The surface that this minibinder covered lay on a chalcone isomerase domain-containing protein from Pseudomonadota. It included a greasy patch of phenylalanine and leucine side chains, a loop offering an arginine and open backbone groups, and a stretch of largely polar helix. The structures and effects described here all came from a structural model, so they are likely but untested predictions.

The target had this sequence: MTRQKTLRHLVACAGLLGALGGAPAHAELPDPVAQAVGQPRLAGQGQMRFLGLRIYDARLWVGPGFDAQTFGAFPLALELTYHRAFSAQAIAERSVQEIGRQRTLDAQQAARWTAALAQWLPDVQPGDRLTGLYLPAQGMRLWRGGQLLGQLSDADLAQHFFGIWLSPQTSEPRLRSALLAAVAESAP

The 65-residue binder started out as: QKEFKTEEEARKQMKKELAEIMKSELEDMPRRFQEFAERYEGFKNFDEFLNQFALVYFRKKEEAQ

Structure prediction before any mutation:
């Protein structure tokens, strides 16, 4: 049963919501993440697909003054909502493959970073929402929904991990552009 | 439309088909995996096979550059 009141409320609410701005956007971040980012705003959102298959939805949260070209100097949060099940080991292995686009890793470093990520990441199921908090020069922390899962204090790994989405070398330049849609990139 | 009698039978067939896809030429791998996905996306272990394919595919793609 379609409610005529719902349709009319959507029209009126659209006008009122437009006046209030995008306030609901950062209400979904865990409080510690929102505080660490500092006045978080949605920089953009997109979807990761592989050969037509939906893998996850992504949202990037940033604070005032964020610059995409120097993203490693700013706190930020990346929120992924998975549509597929993957083990922590599988995600870690794919992540290090993607990090290799940013710089050459020798076998020992690739193995160490894979092991570190596999310990930091959970297994995921469809519908799981993971929030990664990047902290410049400190590392990164991970939530599932509102639950803190852990932290990883390797700042170099953390910057390269978020570089999977934010580096110009990303394998997914359309996703990078979508995540940064509300951010003006600085020219060198 | 043929259904499998058991999950084990389905898993065995998927494993066999994926092995052939991963042996094929790099240029054919995306199309062949898409056909595989059309047949098997709803099956319990599909995401496991998706991950196996992706790791092999991206490794081969990087080696070919």
């Amino acid at each position: 049963m379609t409610r005529q009141k719902t349709l009319r409320h959507l029209v009126a609410c659209a006008g009122l919501l437009g006046a209030l701005g995008g306030a609901p956007a950062h209400a979904e971040l865990p409080d510690p993440v929102a505080q660490a980012v500092g006045q978080p705003r949605l920089a953009g959102q997109g979807q990761m697909r592989f050969l037509g298959l939906r893998i996850y939805d992504a949202r990037l949260w940033v604070g005032p003054g964020f610059d995409a070209q120097t993203f490693g100097a700013f706190p930020l949060a990346l929120e992924l909502t998975y549509h597929r099940a993957f083990s922590a080991q599988a995600i870690a292995e794919r992540s290090v493959q993607e990090i290799g686009r940013q710089r050459t890793l020798d076998a020992q470093q690739a193995a160490r970073w894979t092991a570190a990520l596999a310990q930091w990441l959970p297994d995921v199921q469809p519908g799981d929402r993971l929030t990664g908090l990047y902290l410049p020069a400190q590392g990164m922390r991970l939530w599932r929904g509102g639950q803190l899962l852990g932290q990883l204090s390797d700042a170099d790994l953390a910057q390269h991990f978020f570089g999977i989405w934010l580096s110009p070398q990303t394998s997914e330049p359309r996703l990078r552009s979508a995540l940064l849609a509300a951010v003006a990139e600085s020219a060198p | 439309q043929k259904e499998f009698k058991t999950e084990e039978e389905a898993r065995k067939q998927m494993k066999k088909e994926l092995a052939e896809i991963m042996k094929s030429e790099l240029e054919d791998m995306p199309r062949r995996f898409q056909e595989f996905a059309e047949r098997y996306e709803g099956f319990k272990n599909f995401d496991e096979f998706l991950n196996q394919f992706a790791l092999v595919y991206f490794r081969k793609k990087e080696e070919a550059q």

The greasy patch consisted of the target's F50, L51 and L53, and the binder's second and third helices lay against it. The third helix also reached the target's loop at R84 to S87 and its helix at A90 to Q97. Each variant was made from the best design so far, the working design, and compared with it.

The first variant changed E to S at position 41, in the loop between those two binder helices, where the glutamate had rested against the target's R84 and formed a salt bridge with it. The substitution was predicted to destabilize the complex and was dropped. Serine only grazed the arginine, although the binder's F46 now touched it. A short, neutral side chain probably could not replace the charge pair.

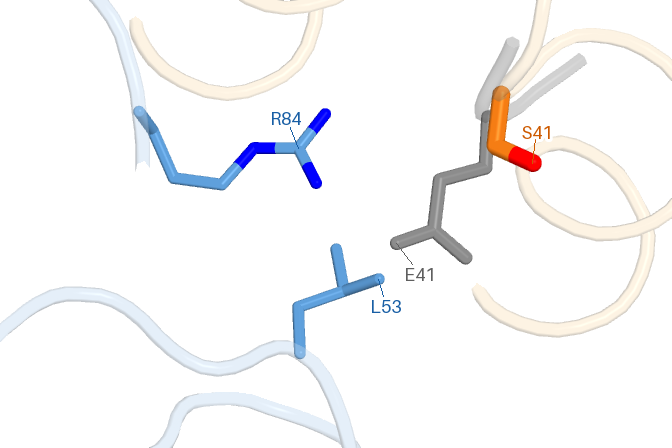
E to S at position 41, with the old side chain in gray, the new one in orange, and the target's L53 and R84 in blue. In every panel, a dashed line is a polar contact in that particular model; only those that persist from model to model count as bonds in the text.

Next came F to H at position 58, in the third helix, where the phenylalanine had touched the target's F50 and R94. Predicted stability stayed about the same, so the working design stood. Histidine kept both contacts and added a hydrogen bond to the arginine. Elsewhere, the binder's Q34 gained a hydrogen bond to the backbone of target L51, and its E62 a salt bridge with target R101. These polar gains may simply have offset the loss of a greasier ring.

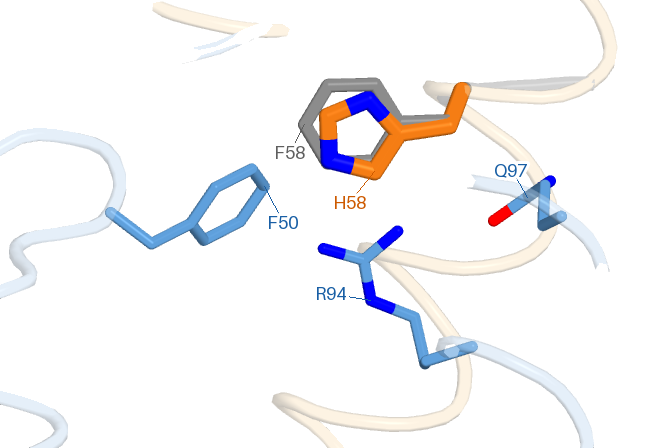
F to H at position 58, beside the target's F50, R94 and Q97.

One turn back along that helix, a variant changed A to I at position 54. The alanine's methyl group had sat against the target's F50. The prediction was a strongly destabilized complex, and the variant was set aside. The binder could not be placed reliably, which left no contacts to explain the result. Possibly the branched side chain was hard to accommodate among the neighbours it had here.

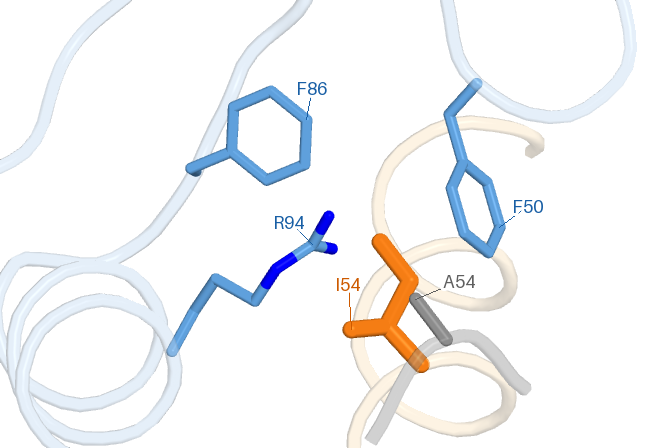
A to I at position 54, with the target's F50, F86 and R94.

Back in the loop, E to W at position 41 replaced the salt-bridge partner of the target's R84. This was predicted to destabilize the complex greatly, and the glutamate stayed. Tryptophan found no lasting contact with the target, and the binder shifted its position. Losing the charge while adding a bulky ring probably cost more than losing the charge alone.

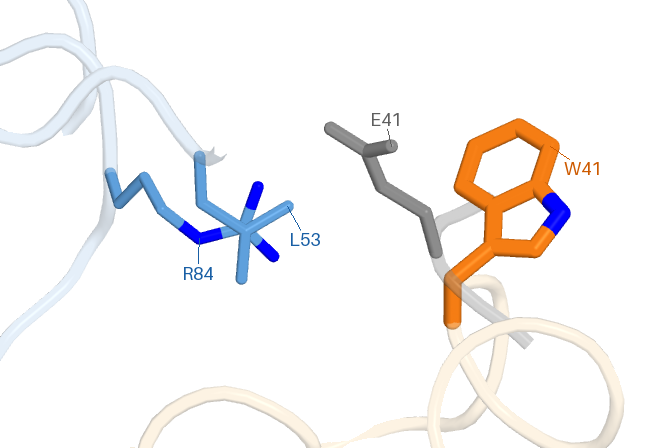
E to W at position 41, shown with the target's L53 and R84.

The following variant changed F to L at position 53, a third-helix residue whose ring had touched both F50 and L51 of the target. A large predicted loss of stability ruled it out. Leucine reached only the target's F50, and the binder's Q34 also lost contact with target L51. New contacts from binder F33 to target L53 and from binder E62 to target R101 did not compensate. The broad ring seemed better suited to covering the greasy patch.

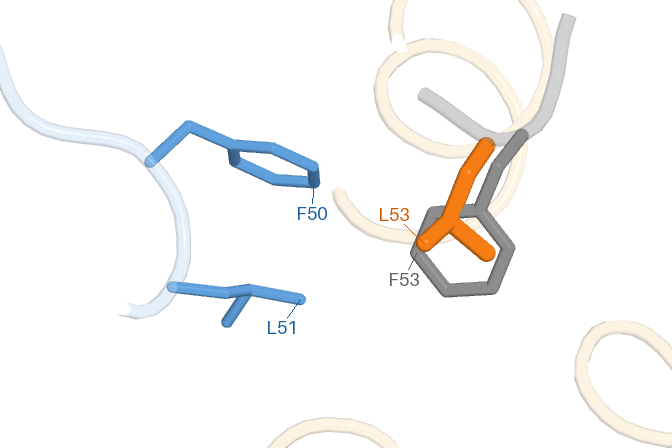
F to L at position 53, next to the target's F50 and L51.

Two substitutions then came together, A to I at position 54 and F to H at position 58. Both old residues had touched the target's F50, and the phenylalanine had also met its R94. The pair was predicted to stabilize the complex, and this became the working design. Isoleucine lay against target F50, while histidine left that ring, staying against target R94 and hydrogen bonding to it. The binder's F53 lost its contact with target L51.

Alone, the isoleucine had been very damaging and the histidine neutral, so the gain belonged to the combination. Residues four apart share a face of a helix, and the smaller ring at position 58 plausibly made room for the larger side chain at position 54.

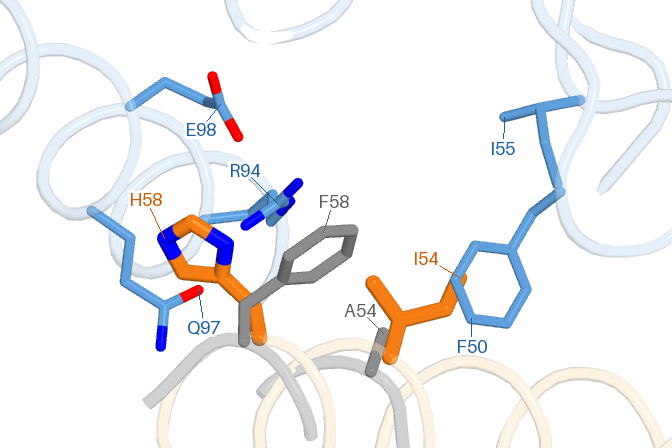
A to I at position 54 and F to H at position 58, with the target's F50, I55, R94, Q97 and E98.

On that background, P to L at position 30 was combined with E to M at position 41. The proline, in the second helix, had touched the target's L51, and the glutamate had paired with its R84. Together they were predicted to destabilize the complex severely, and neither was kept. No dependable arrangement of the two proteins emerged. The missing salt bridge was a reasonable suspect, but the two effects could not be separated.

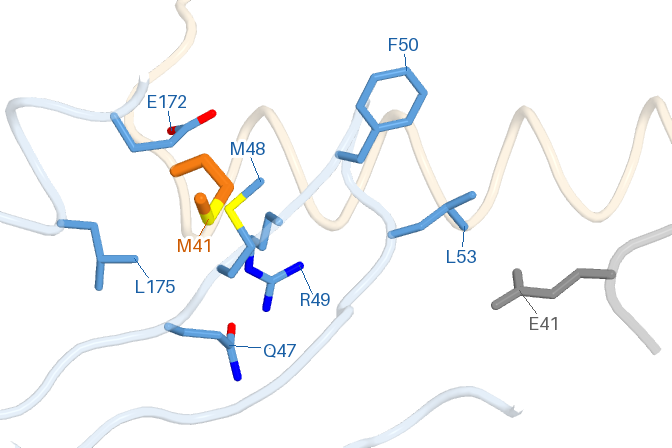
E to M at position 41, with the variant laid onto the earlier design's pose and target residues including R49, F50 and L53.

Another variant joined E to D at position 41 with L to D at position 50. The glutamate had bridged to the target's R84, while the leucine, in the third helix, had nestled among the target's F50, L53 and R84. The modelled complex was far less stable, and the pair was discarded. The binder's placement was too uncertain to give contacts. Aspartate might have fallen short of the arginine from position 41, or buried a charge at position 50, or both.

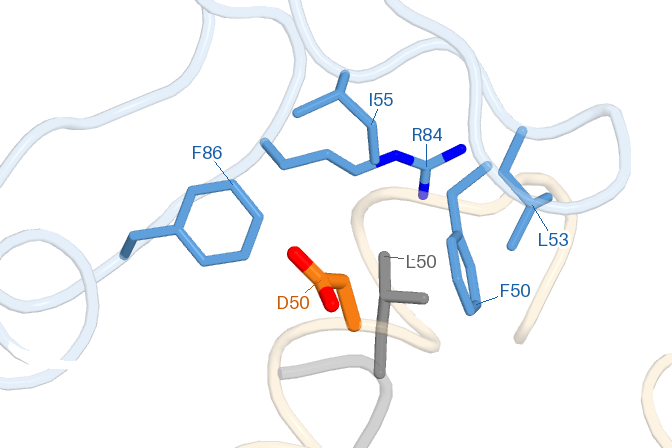
L to D at position 50, with the variant overlaid on the earlier design's pose beside the target's F50, L53, I55, R84 and F86.

Then came F to Y at position 46, where the binder's ring had leaned on the target's L53. The added hydroxyl group was predicted to destabilize the complex sharply, so phenylalanine remained. Tyrosine made only glancing contact with the target's L53 and R84, and the binder's Q34 came away from target L51. Perhaps the spot offered the hydroxyl neither room nor a partner.

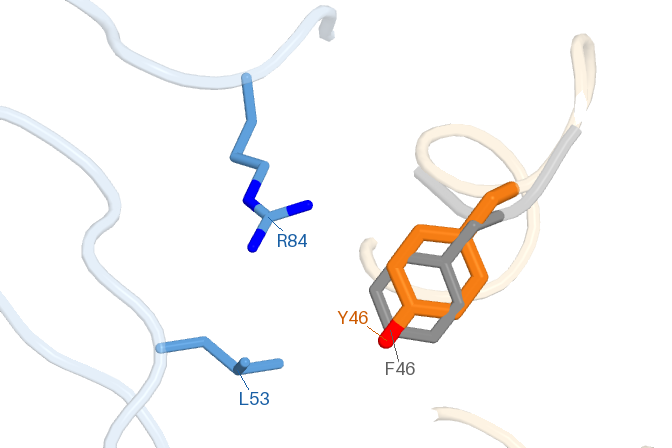
F to Y at position 46, near the target's L53 and R84.

Further along the third helix, a variant changed N to E at position 51. In the working design, the asparagine had touched the target's F86. This substitution was predicted to stabilize the complex and was carried forward. Glutamate lay against the target's F86 and A90 and hydrogen bonded to both the backbone and the side chain of its S87. The binder's L50 and I54 now reached target F86 too, and its L55 reached target A90. The longer side chain probably anchored its carboxylate on the target's loop and helped the helix settle there.

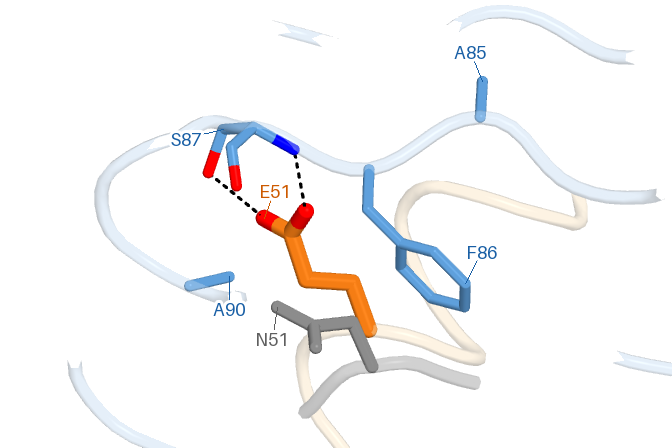
N to E at position 51, with the target's A85, F86, S87 and A90.

Next door, L to K at position 50 replaced a leucine that by now touched the target's F50, L53, R84 and F86. Predicted stability fell steeply, and the leucine was retained. The model gave no trustworthy placement for the binder. With aspartate, a second substitution had clouded the picture, but lysine came alone and suggested that this largely hydrophobic site tolerated charge poorly.

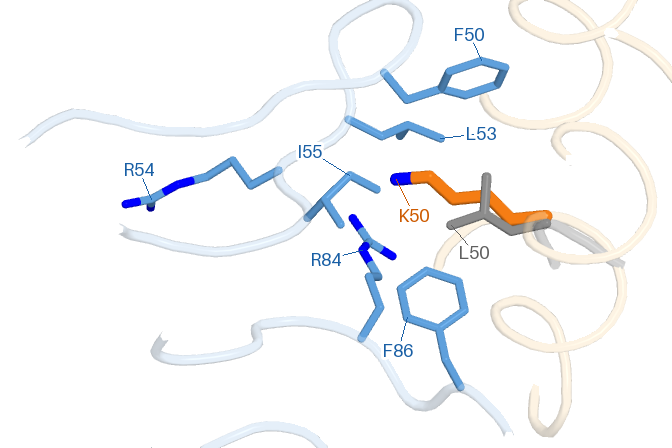
L to K at position 50, with the variant superimposed on the earlier design's pose among target residues including F50, L53, R84 and F86.

E to W at position 41 was then tried on the current working design, whose glutamate touched the target's L53 and formed the salt bridge with its R84. Here too it was predicted to destabilize the complex greatly, and it was rejected. Tryptophan merely brushed the arginine, which the binder's F46 now contacted. Apparently the changes in the third helix had not made the charge pair dispensable.

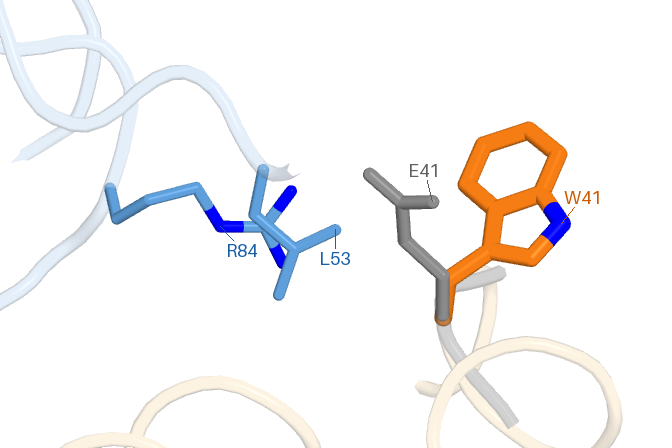
E to W at position 41, alongside the target's L53 and R84.

The next variant combined G to E at position 42 with R to K at position 59. The glycine, in the binder's loop, had made no consistent contact with the target, and the arginine had just skimmed the target's Q97. The result was a large predicted destabilization, and the working design was unchanged. Glutamate likewise found no regular partner, and lysine skimmed the same glutamine, yet the binder shifted and its L50 lost contact with target F86. The contacts at the substituted positions did not explain this.

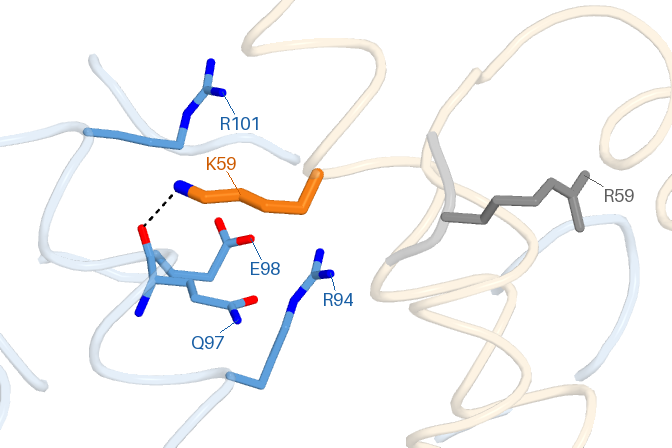
R to K at position 59, with the old binder laid onto the new pose near the target's R94, Q97, E98 and R101.

R to K at position 59 was also made alone, again replacing the arginine at the edge of the target's Q97. It left predicted stability essentially unchanged and was not adopted. Lysine kept the positive charge and the same faint contact, so this substitution by itself did not account for the preceding loss.

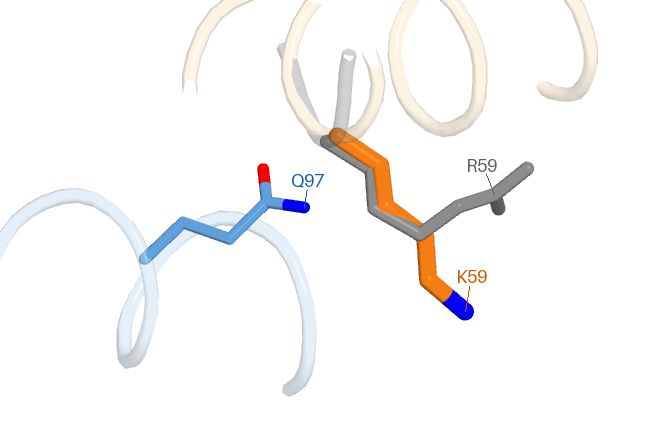
R to K at position 59, beside the target's Q97.

G to E at position 42 then returned with K to R at position 60. Neither old residue had been in regular contact with the target. The pair was predicted neither to stabilize nor to destabilize the complex appreciably, and it was left behind. The new residues did not engage the target either. Glutamate at position 42 could thus be tolerated, which suggested that the earlier loss was peculiar to its pairing with lysine at position 59.

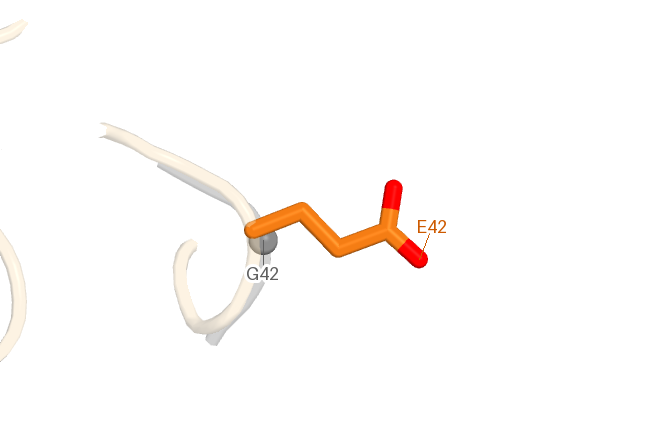
G to E at position 42, with no target residue close enough to be drawn.

Near the binder's C terminus, a variant changed E to L at position 62, where the glutamate had lightly touched the target's Q97. The complex was predicted to be about as stable as before, and the working design stood. Leucine made fuller contact with that glutamine, but a greasy side chain probably gained little against a polar residue at the rim.

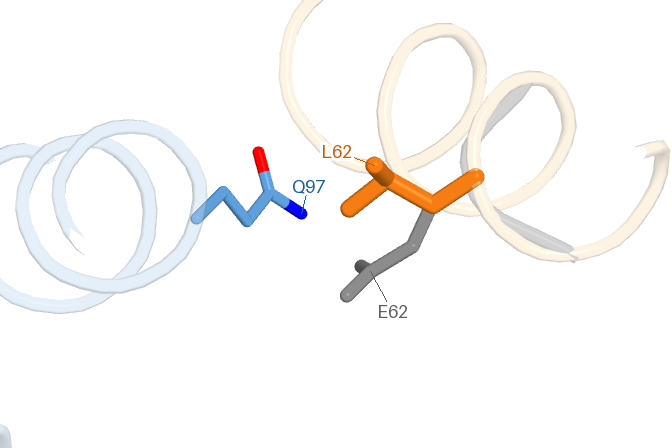
E to L at position 62, next to the target's Q97.

The best design overall therefore carried N to E at position 51, A to I at position 54 and F to H at position 58. It was predicted to form a more stable complex than the starting design, and its interface was modelled with confidence.

Its sequence was: QKEFKTEEEARKQMKKELAEIMKSELEDMPRRFQEFAERYEGFKNFDEFLEQFILVYHRKKEEAQ

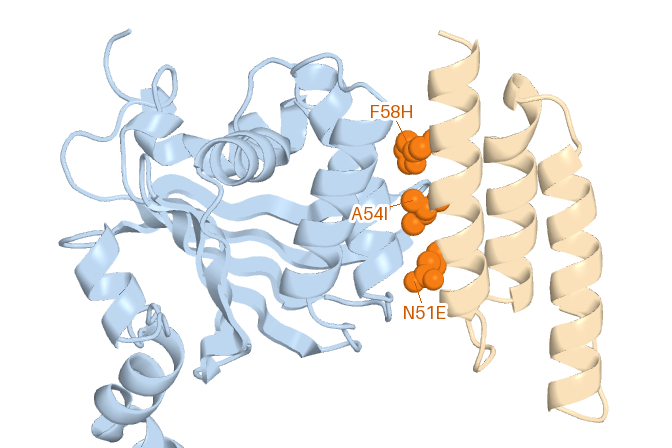
The whole final complex, with the target in pale blue, the binder in pale orange, and the side chains that differ from the start as orange spheres.

So what did this target want from a binder? The predictions favored hydrophobic cover over the target's F50, L51 and L53, with leucine at binder position 50 and phenylalanines at positions 46 and 53. The binder's P30, F33, Q34, A37 and Y57 completed that cover, though none was varied alone. Facing the target's loop, they favored acidic side chains, with binder E41 pairing with target R84 and binder E51 hydrogen bonding to target S87. The binder's D47, never changed, also bridged to that arginine. Toward the target's F50 and R94, they favored isoleucine at position 54 together with histidine at position 58.

They argued against serine or tryptophan at position 41, a charge at position 50, tyrosine at position 46, leucine at position 53, and isoleucine at position 54 while phenylalanine remained at position 58. Substitutions at the outlying binder positions 42, 59, 60 and 62 brought no predicted gain, and glutamate at position 42 with lysine at position 59 was a combination to avoid.